The target was a bacterial DUF4365 domain-containing protein, and the sequence used here may represent a single domain of it.

Target sequence: MTFRPKYETFEDLSKETIAIKKFISSFGEPVDFAKLPIQYKMDFCLIDNKTIKTFVEVKCRTNEKIAFSTYIISMSKVVVARSYSDFGVNCILLVQWTDQMGWVDLSSKEWDAKIGGRKDRGDWQDIEPVVHIPISEFNTVGEA

Starting nanobody (VHH): EVQLVESGGGLVQAGGSLRLSCVASGISSDDRFVAWYRQPPGNERDWVATIDPRRRPYADSVKGRFTVSRDNAKNTLYLQMNSLEPEDTATYYCWDLQYEIWGQGTLVTVSS

This is the structural model for those sequences.
Amino acid sequence: MTFRPKYETFEDLSKETIAIKKFISSFGEPVDFAKLPIQYKMDFCLIDNKTIKTFVEVKCRTNEKIAFSTYIISMSKVVVARSYSDFGVNCILLVQWTDQMGWVDLSSKEWDAKIGGRKDRGDWQDIEPVVHIPISEFNTVGEA
Amino acid sequence: EVQLVESGGGLVQAGGSLRLSCVASGISSDDRFVAWYRQPPGNERDWVATIDPRRRPYADSVKGRFTVSRDNAKNTLYLQMNSLEPEDTATYYCWDLQYEIWGQGTLVTVSS
Repeated sequence: MTFRPKYETFEDLSKETIAIKKFISSFGEPVDFAKLPIQYKMDFCLIDNKTIKTFVEVKCRTNEKIAFSTYIISMSKVVVARSYSDFGVNCILLVQWTDQMGWVDLSSKEWDAKIGGRKDRGDWQDIEPVVHIPISEFNTVGEA
Repeated sequence: EVQLVESGGGLVQAGGSLRLSCVASGISSDDRFVAWYRQPPGNERDWVATIDPRRRPYADSVKGRFTVSRDNAKNTLYLQMNSLEPEDTATYYCWDLQYEIWGQGTLVTVSS
């Protein structure tokens, strides 16, 4: 089987791996990680003493954090994150902006859903609910 | 399919002006978060300006010379570029935060 997701490249994997390593190094204690299969809809799991309690979705942006007042993510990703939280696995969104890195727990609070998707055809199948996460909600990953 | 199409680029003398357009198709959100970037020849893309419902921040190198605006009836975002300098020569792109997509770019060449 040689199938890979259409939007994931070797370069994207390298950037994500660098980001997750930076994130883990900020913990001050040893934590491993592993890439999750695509059907889990999250990028990595964190492994602490052979236990998995955290999944991480990683996004690498080409803008500074303050370039926008918000981070926009599909509502479906938030729903998936809450489903894992119900199972006892926390889901972290980790964002690497060009100037800094930050994270937020996707299941830690209720987020306002807003209308996204296509408007020009009036087709409700093209509407995608999204969540706006204010950039102030992100916890900055500290420097060592 | 969501698409962004830039236009309005061209050759202009230093000190001149151009207005770039970014026409969005397939977008249904009224709260648009779109940024303009530029890529000088042989260099990386640099952020230029953002349209955000609450803010319109600009890079220091373009403050006072460039203005972003929108026309919701035409689903179009504009970059008004005044007092152009040769250093403004680049391919200009718009980028949509929600869909994480780029337009194809429009070339601006500023001659001395």

The site consisted mostly of strands and loops, spanning target residues Cys60 to Glu64, Ala67 to Ile72 and Gly116 to Asp120, together with Glu128, Val130 and His132. Numbering is sequential along each chain and follows no antibody scheme.

Every structure and binding effect described here was computed, not measured. At each step, a script mutated the best design so far, called the baseline. The first baseline, the starting nanobody, could not be placed reliably on the target.

## Step 1: Positions 95, 97 and 98

The binder's CDR3 received p.Trp95Phe, p.Leu97Glu and p.Gln98Glu. Judged against the baseline, the variant's predicted hold on the target was firmer.

A defined pose emerged. Binder Phe95 rested against target Asn63 and Phe68, while binder Glu97 lay against target Phe68 and Ile72 and hydrogen-bonded through its own backbone to target Arg61. Binder Glu98 met target Ile72 and Gly116 and bonded to the backbone of Gly117, despite the like charge of target Glu128 nearby. No mutation could be credited separately, and all three were carried forward.

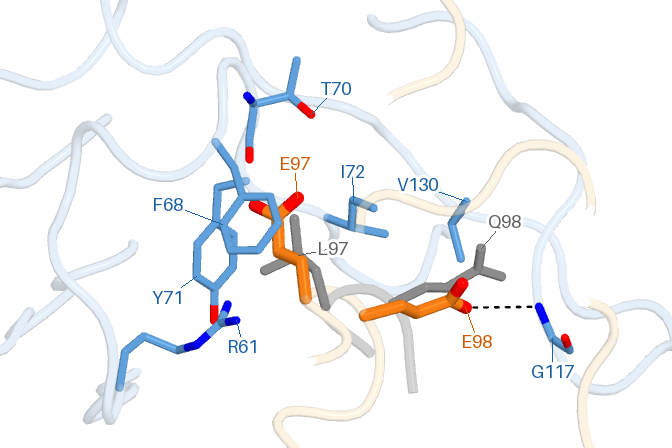
Mutations p.Gln98Glu and p.Leu97Glu, with old side chains in gray, new ones in orange, and target residues, including Arg61, Phe68, Ile72 and Gly117, in blue. These views use one predicted model apiece and draw its polar contacts as dashes; some don't hold up in repeat predictions, and the text doesn't count them.

## Step 2: Positions 33 and 97

After p.Phe33Leu in CDR1 and p.Glu97His in CDR3, predicted binding was greatly reduced.

Both original residues had contacted target Phe68 and Ile72, and binder Phe33 had also reached target His132. The variant had no reliable pose and was discarded. Losing an aromatic ring beside this largely nonpolar patch may have mattered, as may the histidine.

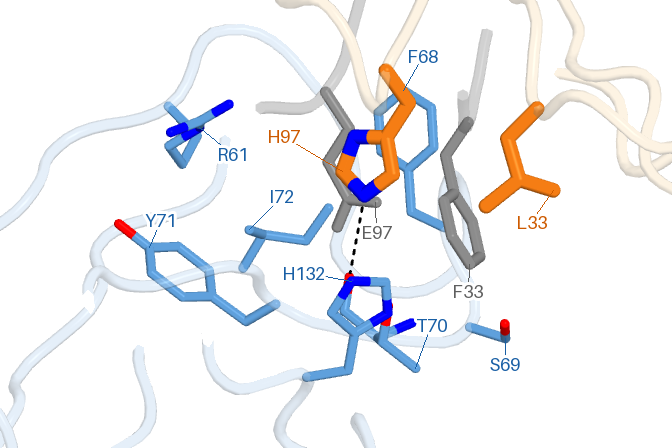
Mutations p.Glu97His and p.Phe33Leu beside target Arg61, Phe68, Ile72 and His132.

## Step 3: Positions 26 and 35

Benchmarked against the baseline, the CDR1 variant with p.Gly26Asn and p.Ala35Pro ranked far lower for predicted binding.

Binder Gly26 had grazed target Arg118 and Asp120, and binder Ala35 had sat against target Phe68. Proline removes a backbone hydrogen-bond donor and replacing glycine restricts flexibility, so either could have distorted CDR1. The pose became uncertain, and the baseline stood.

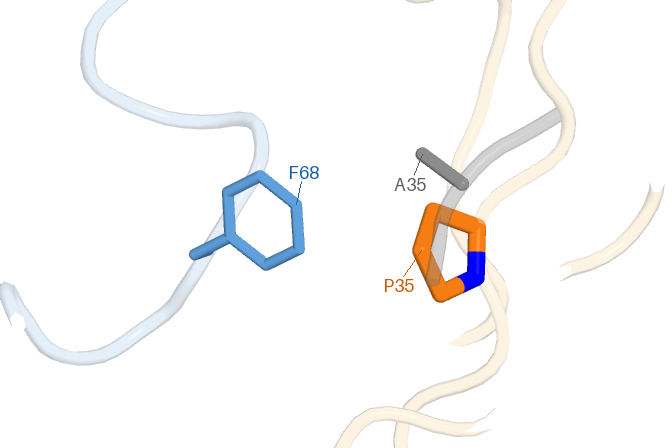
Mutation p.Ala35Pro beside target Phe68.

## Step 4: Positions 34 and 52

With p.Val34Tyr in CDR1 and p.Asp52His in CDR2, the modelled hold on the target was much looser than the baseline's.

Binder Val34 had only brushed target Phe68, as had binder Asp52 with target Ser69. Such light contacts did not explain why the pose was lost, although the larger rings may have been hard to accommodate. Neither mutation was kept.

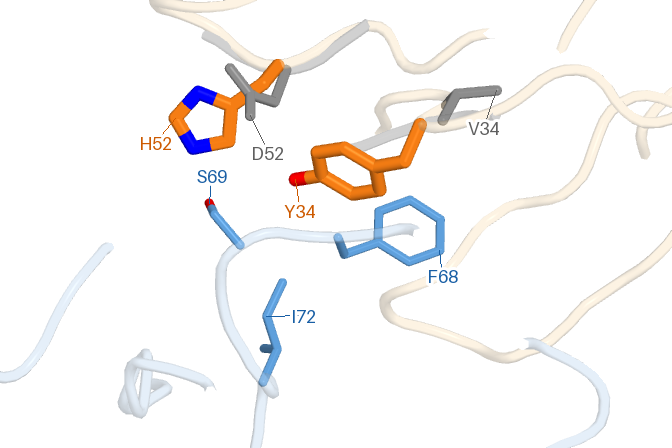
Mutations p.Asp52His and p.Val34Tyr, overlaid on the baseline pose, with target Phe68, Ser69 and Ile72.

## Step 5: Positions 52, 97 and 99

Following p.Asp52Gln in CDR2 and p.Glu97Ile and p.Tyr99Asn in CDR3, computed binding fell sharply.

The mutations replaced the glutamate beside target Arg61, Phe68 and Ile72 and removed the ring lying on target Gly117. Glycine's exposed backbone suits a flat ring, which asparagine probably imitated poorly. No dependable pose remained to separate these effects, and the variant was dropped.

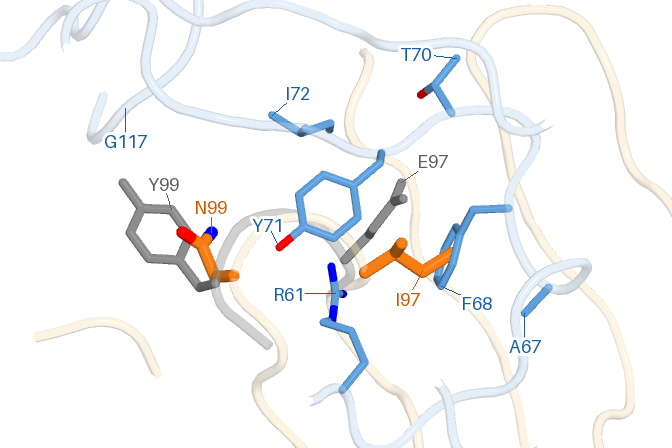
Mutations p.Glu97Ile and p.Tyr99Asn, overlaid on the baseline pose, with target Arg61, Phe68, Ile72 and Gly117.

## Step 6: Positions 52 and 55

The CDR2 variant carrying p.Asp52Glu and p.Arg55Ile ranked far above the baseline for predicted binding.

Whereas binder Asp52 had scarcely reached target Ser69, Glu52 hydrogen-bonded to both its side chain and its backbone. Glutamate's extra methylene plausibly supplied the reach. Binder Arg55 had leaned on the same serine, and Ile55 only skimmed it, perhaps leaving more room. Their contributions were not separated, and both entered the baseline.

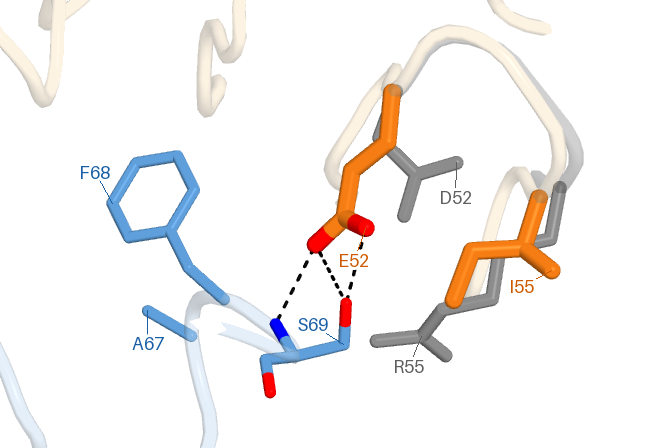
Mutations p.Asp52Glu and p.Arg55Ile beside target Ala67, Phe68 and Ser69.

## Step 7: Positions 33 and 34

CDR1 received p.Phe33Ile and p.Val34Gln. Judged against the new baseline, the predicted hold was much looser.

Binder Ile33 still met target Phe68 but lost the ring's contacts with target Ile72 and His132. Binder Gln34, like valine, made only glancing contact with target Phe68. This suggested that a smaller aliphatic side chain at position 33 could not span the patch. The pair was rejected.

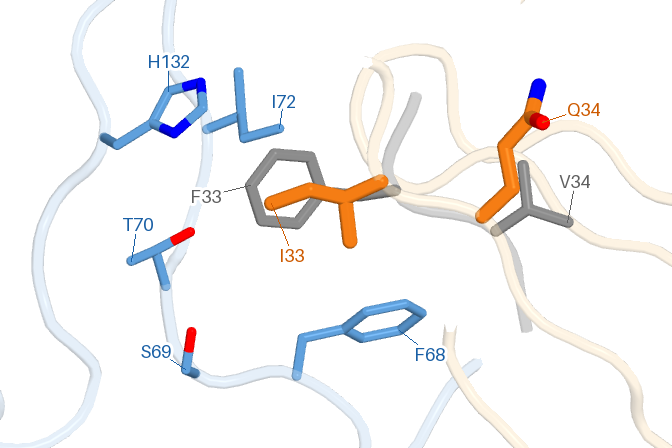
Mutations p.Phe33Ile and p.Val34Gln beside target Phe68, Ile72 and His132.

## Step 8: Positions 55 and 95

After p.Ile55Ser in CDR2 and p.Phe95Trp in CDR3, expected binding was greatly reduced.

Binder Ser55 lost the faint contact with target Ser69, and binder Trp95 kept target Phe68 but lost Asn63. Binder Glu97 exchanged its backbone bond to target Arg61 for packing and a salt bridge, and gained a bond to the target Ile72 backbone. However, binder Tyr37 and Glu100 no longer packed against target Glu64 and Arg61, respectively. The bulkier indole may have shifted the interface, and the baseline was retained.

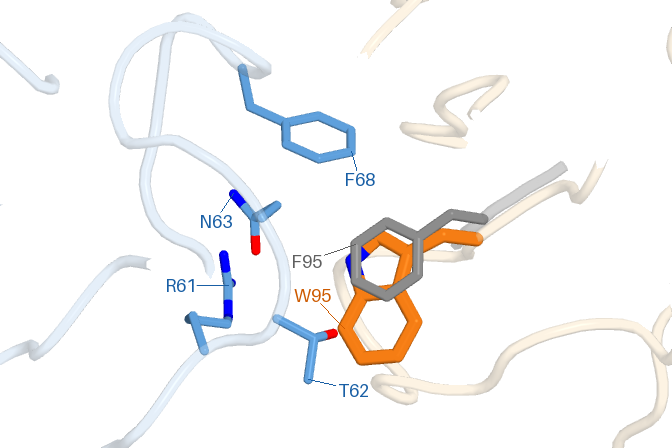
Mutation p.Phe95Trp beside target Arg61, Thr62, Asn63 and Phe68.

## Step 9: Positions 33 and 95

Benchmarked against the baseline, the variant with p.Phe33Tyr and p.Phe95Trp ranked lower for predicted binding.

Binder Tyr33 preserved the ring contacts and added a hydrogen bond to target His132. Binder Trp95 again lost target Asn63, binder Glu97 again traded its backbone bond for a salt bridge, and the same packing by binder Tyr37 and Glu100 disappeared. This recurrence implicated tryptophan without isolating it. The variant was set aside.

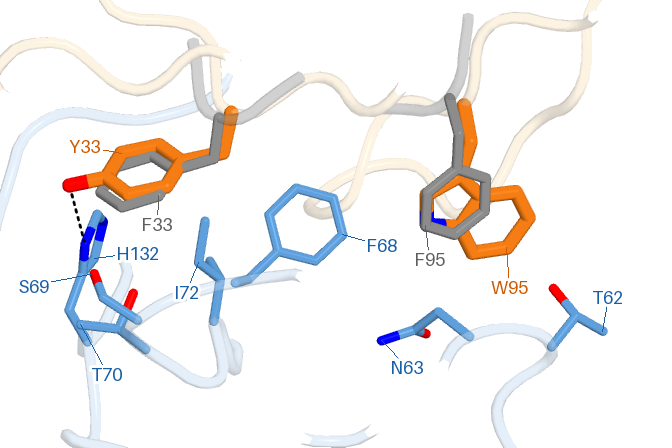
Mutations p.Phe33Tyr and p.Phe95Trp beside target Asn63, Phe68, Ile72 and His132.

## Step 10: Positions 33 and 99

When p.Phe33Tyr was paired with p.Tyr99Phe in CDR3, the modelled hold was firmer than the baseline's.

Binder Tyr33 again covered target Phe68, Ile72 and His132 and hydrogen-bonded to the histidine, a natural partner for a hydroxyl. Binder Phe99 stayed against target Gly117 but gave up tyrosine's bond to that backbone, while the binder's framework Val2 gained contact with target Arg118. Either mutation could have contributed, and both joined the baseline.

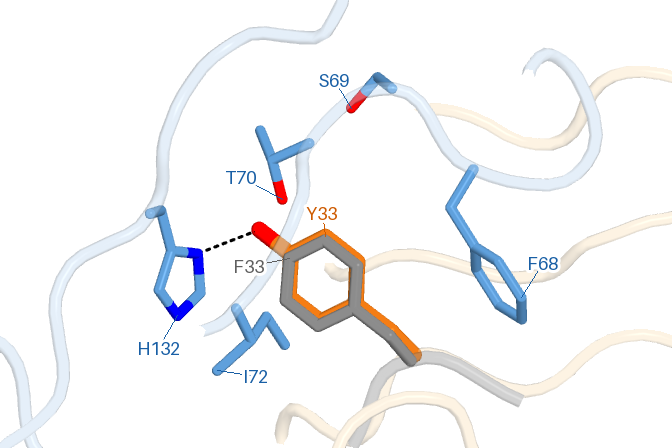
Mutation p.Phe33Tyr beside target Phe68, Ile72 and His132.

## Step 11: Positions 27, 31 and 55

Following p.Ile27Val and p.Asp31Ser in CDR1 and p.Ile55Leu in CDR2, predicted binding was reduced.

Binder Val27 still met target Arg118, binder Leu55 still grazed target Ser69, and position 31 had no persistent contact before or after. The contacts did not explain the decline. None of the mutations was kept.

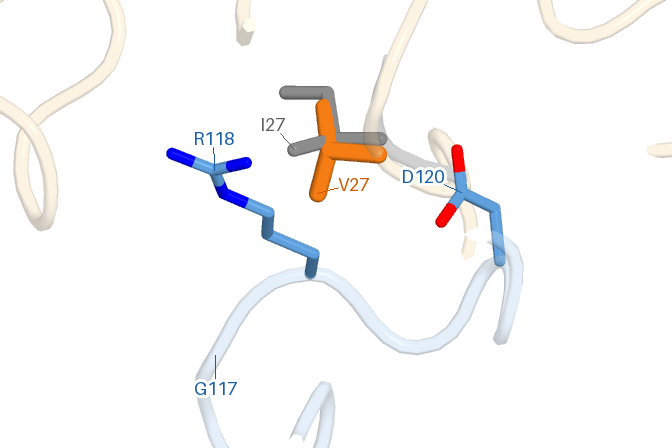
Mutation p.Ile27Val beside target Gly117, Arg118 and Asp120.

## Step 12: Positions 30, 52 and 97

The variant with p.Asp30Tyr, p.Glu52Gln and p.Glu97Val, one in each CDR, ranked far below the baseline for computed binding.

Binder Tyr30 lost aspartate's slight contact with target Lys119. Binder Gln52 kept the hydrogen bonds to target Ser69 but not the packing, and binder Val97 kept its backbone bond and target Phe68 but lost Ile72. Binder Tyr33 gained target Thr70 while losing its bond to His132. Several small losses may have accumulated, and the baseline stood.

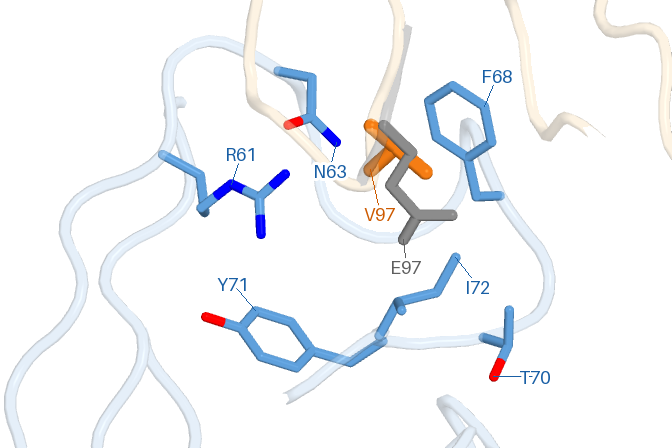
Mutation p.Glu97Val beside target Arg61, Phe68 and Ile72.

## Step 13: Positions 33 and 100

With p.Tyr33Met in CDR1 and p.Glu100Arg in CDR3, the predicted hold was far looser than the baseline's.

Binder Glu100 had lain against target Arg61 and hydrogen-bonded to the side chain and backbone of target Thr62. Arginine would bring a like charge near Arg61, while methionine lacked the ring and hydroxyl that had engaged target His132. Either might explain why no credible pose remained. Both were discarded.

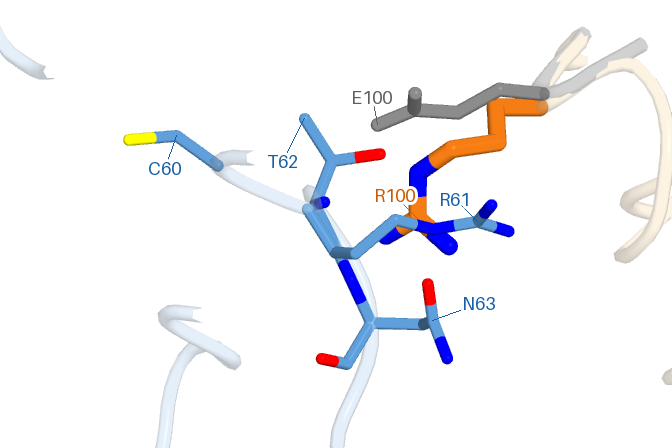
Mutation p.Glu100Arg, overlaid on the baseline pose, with target Cys60, Arg61, Thr62 and Asn63.

## Step 14: Positions 31, 35 and 99

After p.Asp31Ala and p.Ala35Val in CDR1 and p.Phe99Ser in CDR3, modelled binding dropped steeply.

Binder Asp31 had lacked a steady partner, but valine at position 35 may have crowded target Phe68 where alanine had fitted, and serine removed the ring covering target Gly117. The variant could not be placed with confidence and was dropped.

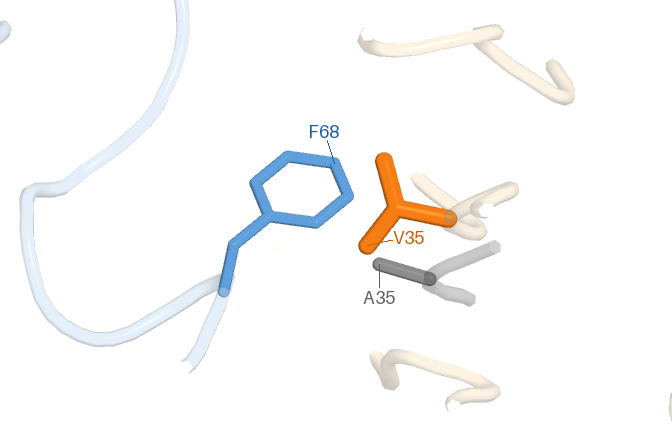
Mutation p.Ala35Val beside target Phe68.

## Step 15: Positions 28 and 100

Benchmarked against the baseline, the variant with p.Ser28Met in CDR1 and p.Glu100Lys in CDR3 ranked far lower for predicted binding.

Binder Ser28 had rested against target Lys119, where methionine would need more room. As in step 13, a positive residue at binder position 100 accompanied loss of the pose, consistent with repulsion by target Arg61 and lost bonds to Thr62. The baseline was unchanged.

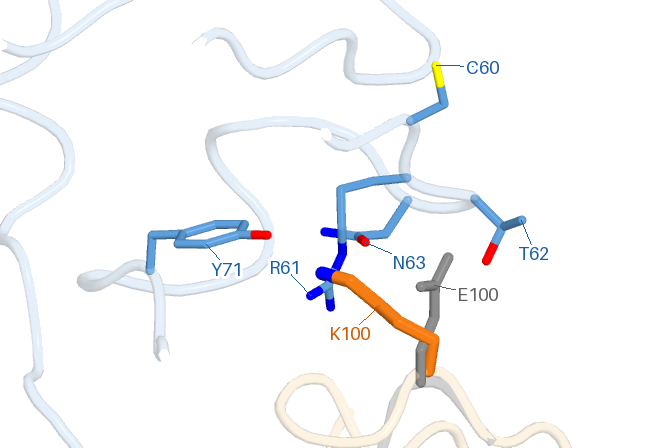
Mutation p.Glu100Lys, overlaid on the baseline pose, with target Arg61, Thr62 and Tyr71.

## Step 16: Positions 26 and 31

CDR1 received p.Gly26Thr and p.Asp31Ser. Judged against the baseline, the expected hold was looser.

Binder Thr26 brushed target Arg118 and Asp120 just as glycine had, and position 31 still had no steady partner, so the contacts offered no explanation. Step 11 shared p.Asp31Ser, which raised the possibility of an indirect role for aspartate. Neither mutation was retained.

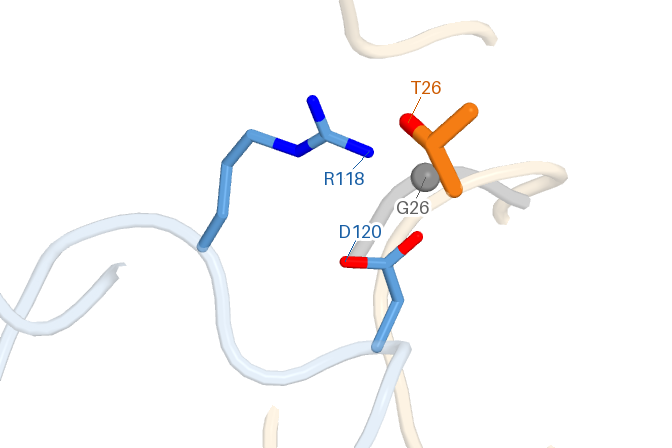
Mutation p.Gly26Thr beside target Arg118 and Asp120.

## Step 17: Positions 28, 30 and 52

Following p.Ser28Pro and p.Asp30Tyr in CDR1 and p.Glu52Arg in CDR2, predicted binding was greatly reduced.

Binder Ser28 and, faintly, Asp30 had contacted target Lys119, and proline may have reshaped their loop. Arginine, a hydrogen-bond donor, was unlikely to reproduce glutamate's bonds to target Ser69. The variant had no trustworthy pose and was rejected.

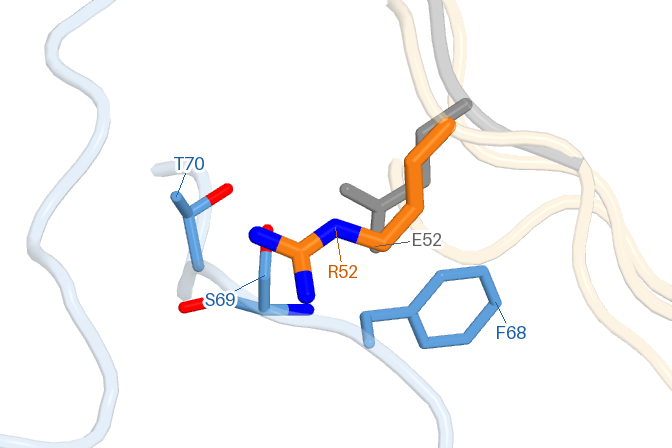
Mutation p.Glu52Arg, overlaid on the baseline pose, with target Phe68, Ser69 and Thr70.

## The final design

The best design was the baseline established in step 10. It carried p.Phe33Tyr, p.Asp52Glu, p.Arg55Ile, p.Trp95Phe, p.Leu97Glu, p.Gln98Glu and p.Tyr99Phe, had a confidently modelled interface, and ranked far above the start for predicted binding.

Final sequence: EVQLVESGGGLVQAGGSLRLSCVASGISSDDRYVAWYRQPPGNERDWVATIEPRIRPYADSVKGRFTVSRDNAKNTLYLQMNSLEPEDTATYYCFDEEFEIWGQGTLVTVSS

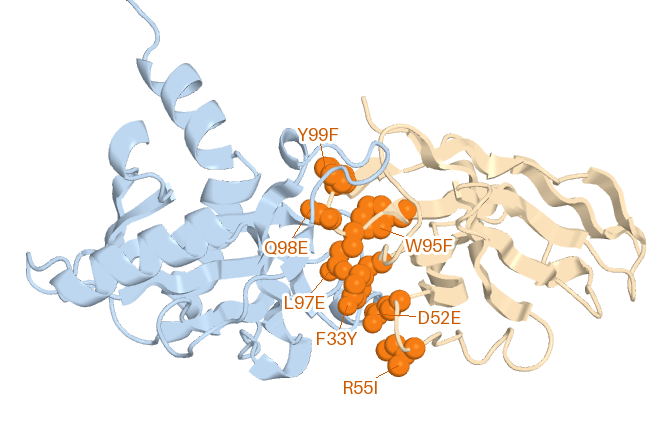
The final complex, with the target in pale blue, the binder in pale orange, and side chains that differ from the start as orange spheres.

The predictions favored a binder that surrounded target Phe68 and reached Ile72, using an aromatic residue at binder position 33, a small alanine at 35, phenylalanine at 95 and glutamate at 97. Tyrosine at 33 also offered a hydrogen bond to target His132.

Around this core, they favored hydrogen-bond acceptors: binder Glu52 for target Ser69, Glu98 for the target Gly117 backbone, and Glu100 for target Thr62, beside the positive Arg61. A ring at binder position 99 covered target Gly117, while binder Tyr37, Trp47, Thr50 and Trp102 supplied further contacts.

Because mutations always came in groups, these preferences remained inferences. Within that limit, the predictions argued against aliphatic residues at binder positions 33 and 97, tryptophan at 95, larger residues at 35, small polar residues at 99, and positive charge at 52 or 100.